Biochemist: What surface does the binder cover on this target, a TOBE domain-containing protein from a Kiritimatiellia bacterium?

Structural biologist: It covers several strands and their neighbouring loops, using its second and third helices. All structures and binding outcomes here are computed, and none has been measured.

Biochemist: The target sequence is MNFFTGTIEPAEGGLWFNEGGFRVRLSDELAARADAWSGKEVVFGIRPEDIADTLYVGNPAPDHCLKARVDVIEPMGAEVFIYFTTGRHSFVARMNTTEQAEVNQELSLIFSMKKAHLFHPETGARLA

The starting 64-residue minibinder is MSEAERERARRALIKRQRKIIEKAETPLEIFKLRAAAEKNVKDPKAGSTIFLILIERFDEIEAQ

Each variant is compared with the template, the best design so far. What does R34Y do?

Structural biologist: The binder's Arg34, in helix 2, lies against target Phe3 and hydrogen-bonds to the backbone of Phe3 and Ser90. The change is predicted to be beneficial and enters the template. Tyr34 keeps the Phe3 packing and the Ser90 bond, and both touches and hydrogen-bonds to target Asn2. A ring probably suits Phe3 better than a flexible, charged chain.

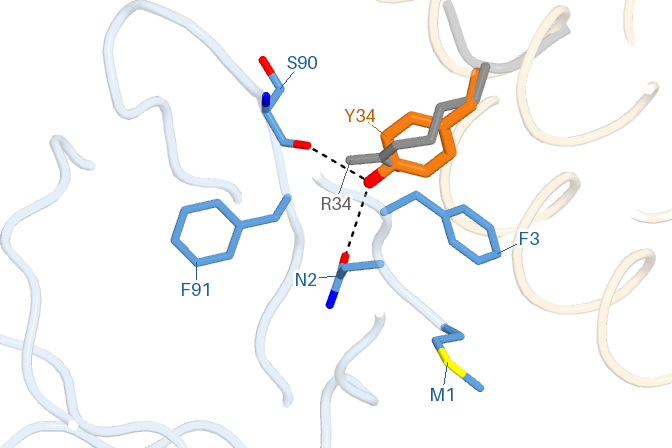
R34Y near target Asn2, Phe3 and Ser90, with the old side chain gray, the new one orange and target residues blue. Dashes in these pictures mark polar contacts in a single prediction; the text follows the consensus of the predictions, so the two can differ.

Biochemist: And I30V, in the same helix?

Structural biologist: Ile30 also rests on target Phe3. The modelled interface deteriorates, and no reliable pose emerges. Valine is one carbon shorter and may fall short of that ring.

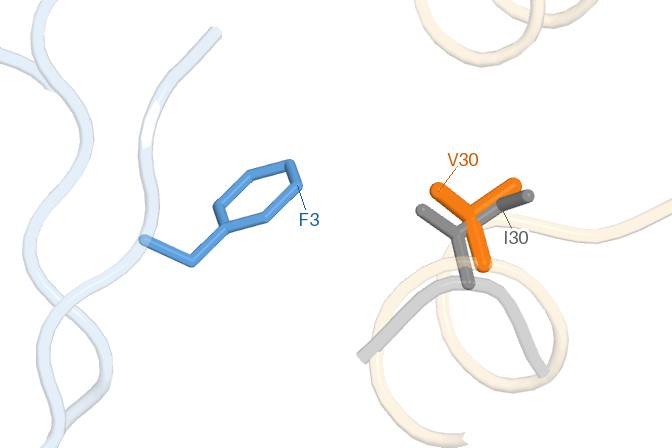
I30V beside target Phe3.

Biochemist: What about L28Y?

Structural biologist: Leu28 sits against Glu122 and Thr123 in a target loop. This is a predicted loss. Tyr28 keeps only Glu122, and although binder Ser48 and Ile55 pick up contacts elsewhere, the rigid ring may fit this loop less well.

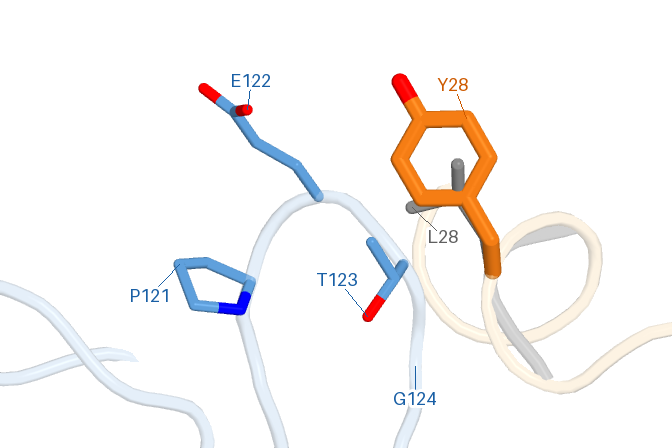
L28Y at the target loop from Pro121 to Gly124.

Biochemist: How does Y34F fare?

Structural biologist: It removes the hydroxyl from Tyr34, which touches target Asn2 and Phe3 and hydrogen-bonds to Asn2 and Ser90. The predicted gain is large, so Phe34 is carried forward. It contacts only Phe3, while binder Glu38 gains a hydrogen bond to Ser90, and Ser48 and Ile55 touch target Val72 and Val92, respectively. The hydroxyl may have cost more to bury than its bonds repaid.

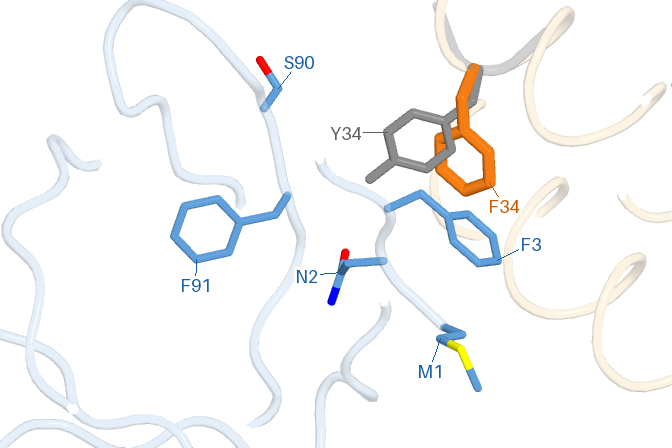
Y34F near target Asn2, Phe3 and Ser90.

Biochemist: What happens with F31L?

Structural biologist: Phe31 nestles among target Phe3, Val43, Phe119 and Gly124. The modelled interface deteriorates sharply. Leu31 reaches only Phe3, and binder Pro27 loses Gly124, though Leu28 gains Thr123. Leucine is apparently too small to span this hydrophobic patch.

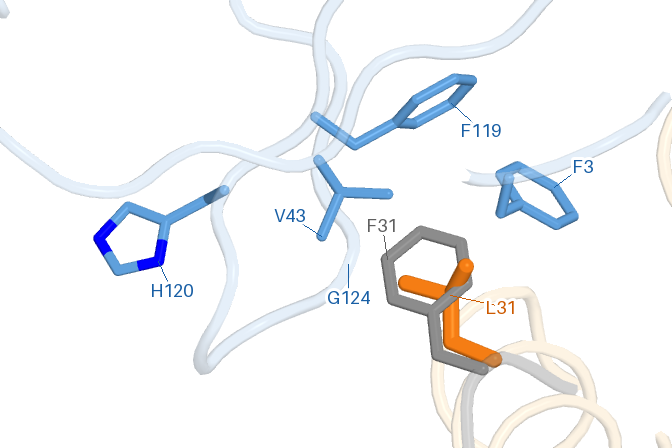
F31L among target Phe3, Val43, Phe119 and Gly124.

Biochemist: And P44A, over in helix 3?

Structural biologist: Pro44 only grazes target Asp71, Val72 and Tyr83. The change is predicted to be strongly deleterious. Ala44 still brushes Val72 and Tyr83, so contacts explain little. Proline's constrained backbone may help set the start of the helix.

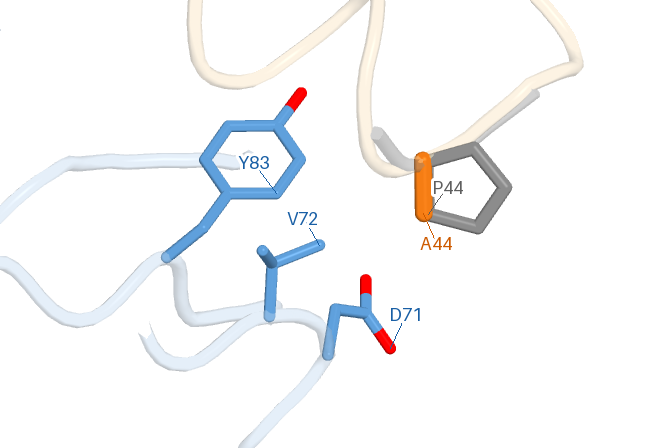
P44A near target Asp71, Val72 and Tyr83.

Biochemist: What does E62I do?

Structural biologist: Glu62, near the binder's C-terminus, forms salt bridges with target Arg47 and Arg126. A large predicted loss follows, with no dependable placement of the binder. Isoleucine cannot pair with arginine, which is the likely cause.

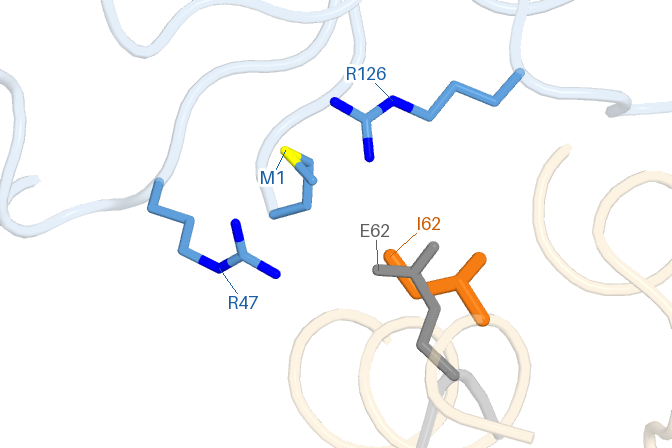
E62I near target Arg47 and Arg126.

Biochemist: How about S48W?

Structural biologist: Ser48, in helix 3, touches target Val72 and Tyr83. The modelled interface deteriorates badly. Trp48 keeps both and adds Glu74, so the contact list does not explain the result. The shape of its fused rings may be awkward here.

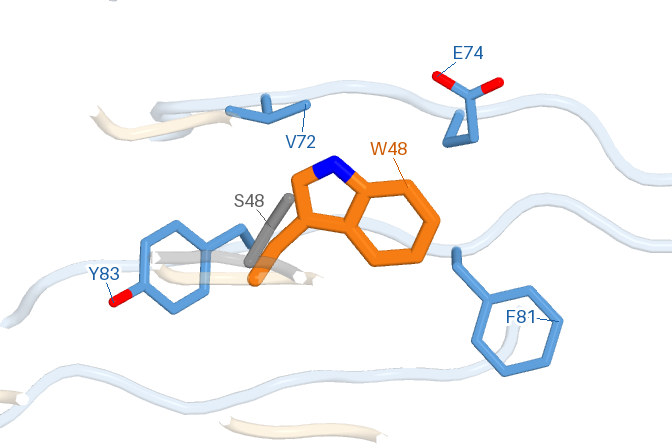
S48W among target Val72, Glu74, Phe81 and Tyr83.

Biochemist: And E38I?

Structural biologist: Glu38, in helix 2, leans on target His89 and Ser90 and hydrogen-bonds to Ser90, including its backbone. The change is predicted to be highly deleterious, and the binder's position becomes uncertain. Isoleucine has no side-chain acceptor, so it presumably leaves those polar groups without a partner.

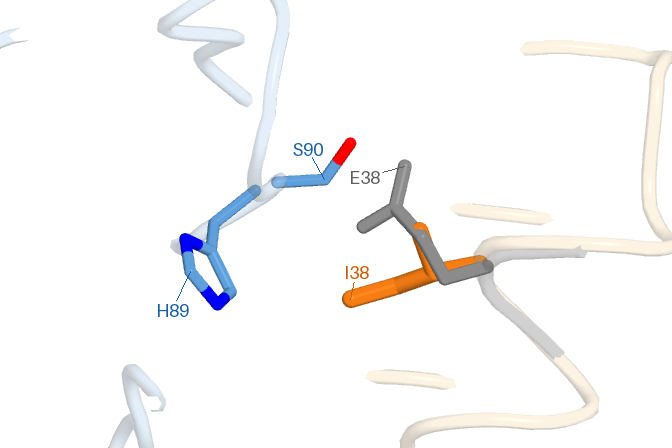
E38I overlaid on the template's pose, near target His89 and Ser90.

Biochemist: What comes of L28F?

Structural biologist: In the current template, Leu28 touches target Glu122. The predicted loss is large. Phe28 touches the same residue, so contacts offer no reason. Together with the tyrosine variant, it suggests that aromatic rings suit this spot poorly.

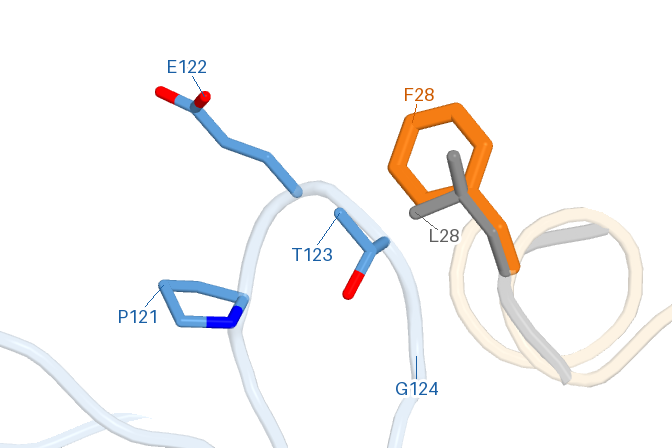
L28F beside target Glu122 and Thr123.

Biochemist: What about E38D?

Structural biologist: That shortens Glu38, the residue touching target His89 and hydrogen-bonding to Ser90. The modelled interface improves, and Asp38 joins the template. Its contacts are the same, so any reason is tentative. A shorter arm may hold the carboxylate in place while giving up less flexibility.

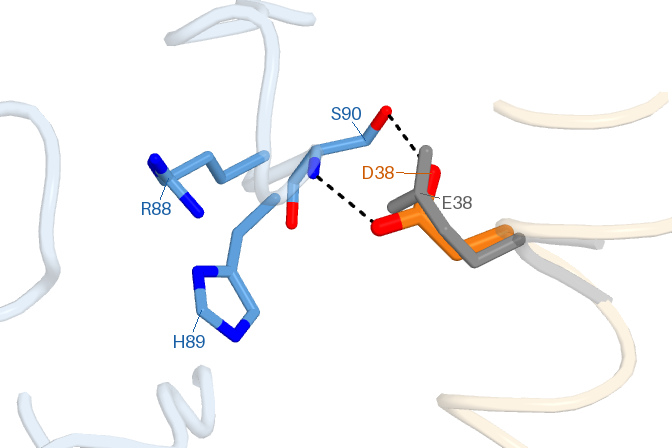
E38D near target Arg88, His89 and Ser90.

Biochemist: And F34K?

Structural biologist: Phe34 rests against target Phe3. Replacing it brings a heavy predicted loss and no trustworthy pose. Lysine removes the ring and restores a positive charge, which fits the earlier signs that this site prefers a nonpolar aromatic.

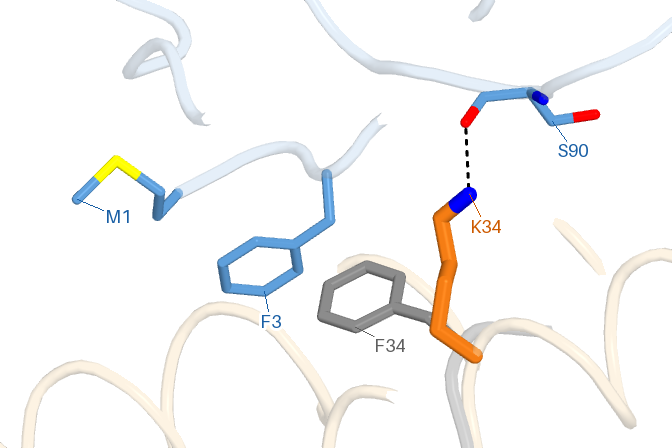
F34K near target Met1, Phe3 and Ser90.

Biochemist: How does G47Y turn out?

Structural biologist: The binder's Gly47, in helix 3, makes only glancing contact with target Tyr83. The change is predicted to be severely deleterious, and the complex cannot be modelled with confidence. The helix may pass too close to the target to leave room for tyrosine.

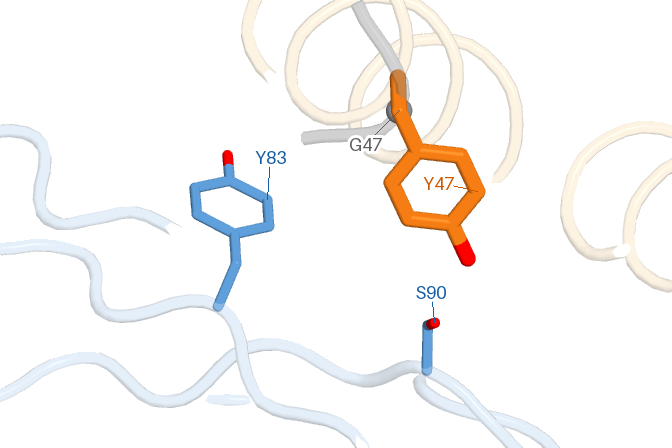
G47Y near target Tyr83 and Ser90.

Biochemist: What does I55L do?

Structural biologist: Ile55 fits against target Met1, Pro48 and Val92. The modelled interface deteriorates markedly. Leu55 keeps Met1 and Pro48 but loses Val92, and binder Ser48 loses Val72. The two side chains are isomers, so the position of the branch seems to matter.

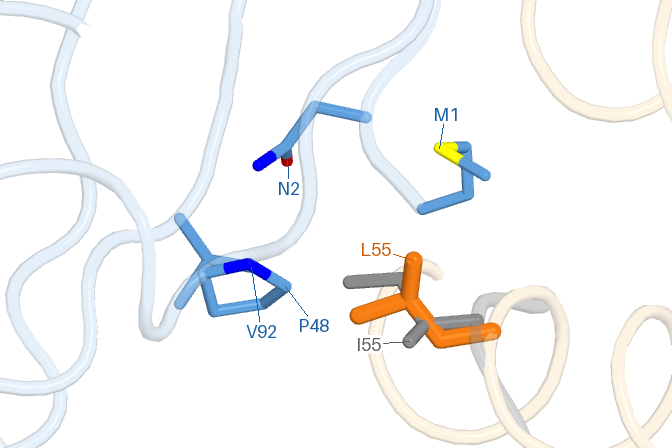
I55L among target Met1, Pro48 and Val92.

Biochemist: And E62R?

Structural biologist: In this template, Glu62 pairs with target Arg126. Reversing the charge gives a large predicted loss. Arg62 loses the salt bridge and lies near target Arg47, where repulsion probably outweighs a new contact between binder Phe51 and target Val92.

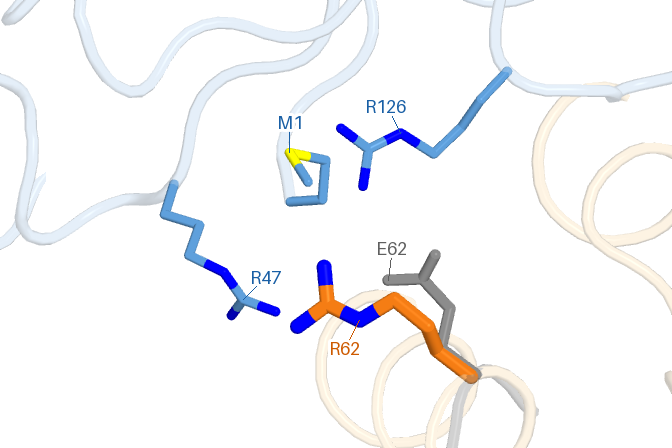
E62R near target Arg47 and Arg126.

Biochemist: What happens with P27E?

Structural biologist: Pro27, early in helix 2, sits on target Gly124. The change is predicted to be strongly deleterious. Glu27 still touches Gly124, so the cause is unclear. Proline's rigidity may matter, or the new charge may be unwelcome beside a loop carrying Glu122.

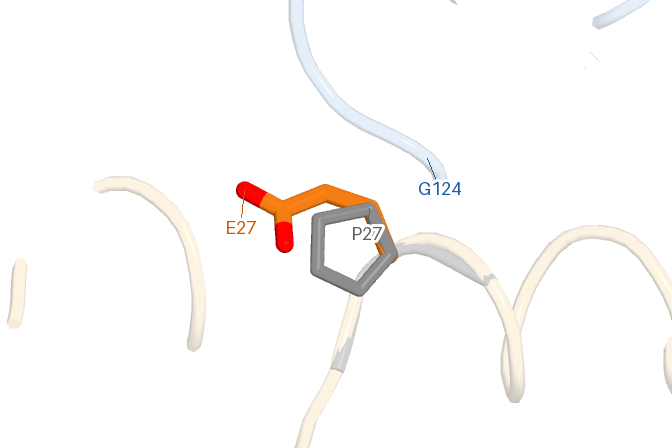
P27E beside target Gly124.

Biochemist: How about F51N?

Structural biologist: Phe51, in helix 3, lies across target Tyr83, Ser90 and Phe91. The modelled interface deteriorates greatly. Asn51 only skims Ser90, Phe91 and Val92, so the small polar amide probably leaves a gap where the ring covered the strands.

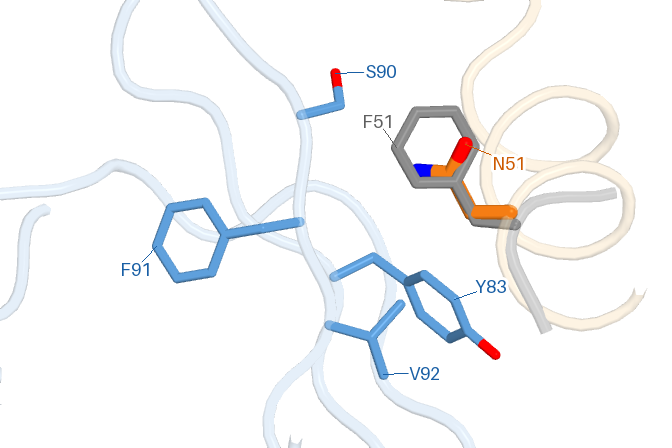
F51N near target Tyr83, Ser90, Phe91 and Val92.

Biochemist: And S48F?

Structural biologist: Ser48 still contacts target Val72 and Tyr83. This is a predicted gain, and Phe48 is kept. It retains both neighbours and extends to Glu74, Phe81 and Val92. Tryptophan did not reach Phe81 or Val92, which suggests that the single ring settles into a hydrophobic hollow the larger one cannot enter.

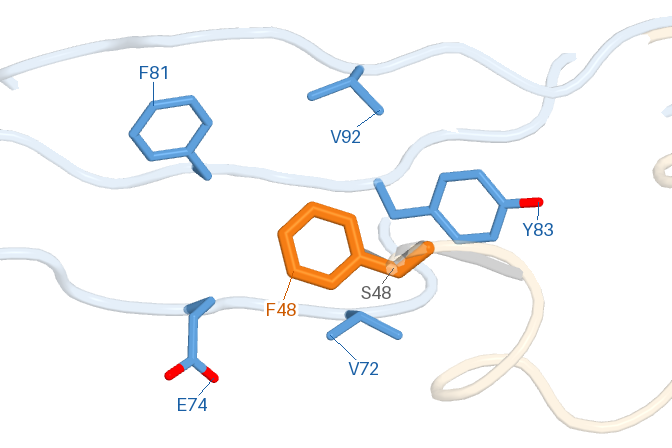
S48F among target Val72, Glu74, Phe81, Tyr83 and Val92.

Biochemist: Which design comes out best overall?

Structural biologist: The one carrying R34F, reached through tyrosine, along with E38D and S48F. It shows a large predicted gain over the start, and its interface is modelled with confidence.

Its sequence is MSEAERERARRALIKRQRKIIEKAETPLEIFKLFAAADKNVKDPKAGFTIFLILIERFDEIEAQ

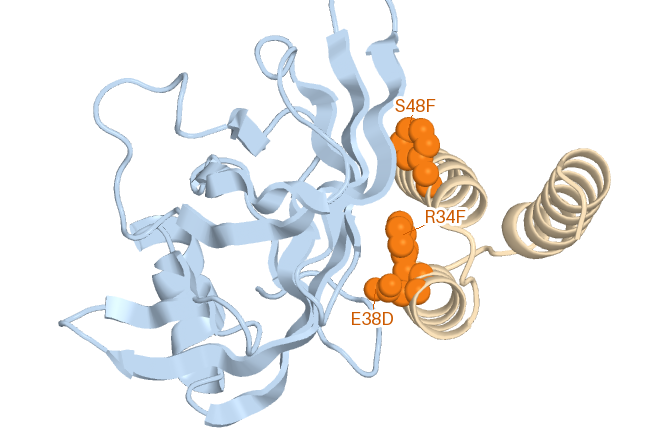
The final complex, with the target pale blue, the binder pale orange and side chains that differ from the start as orange spheres.

Biochemist: So what does this target want from a binder?

Structural biologist: The predictions favor a hydrophobic, largely aromatic face flanked by acidic side chains. On helix 2, Phe31 fills the target patch of Phe3, Val43 and Phe119, while Ile30 and Phe34 sit by Phe3. On helix 3, Phe48 and Phe51 cover the strands around target Phe81, Tyr83 and Phe91, and beta-branched Ile55 meets Met1 and Val92. Binder Leu52 and Phe58 also pack against the target, but no variant tests them.

For polar contacts, the predictions favor a short carboxylate at binder position 38, facing target Ser90, and glutamate at 62, facing Arg47 and Arg126. They also favor keeping the binder's Pro27, Leu28, Pro44 and Gly47.

They argue against shrinking binder residues 30, 31 or 51, swapping in leucine at 55, placing a hydroxyl or positive charge at 34, and removing either carboxylate. Extra bulk has to match the local shape: aromatic rings at 28, tyrosine at 47 and tryptophan at 48 are all predicted losses.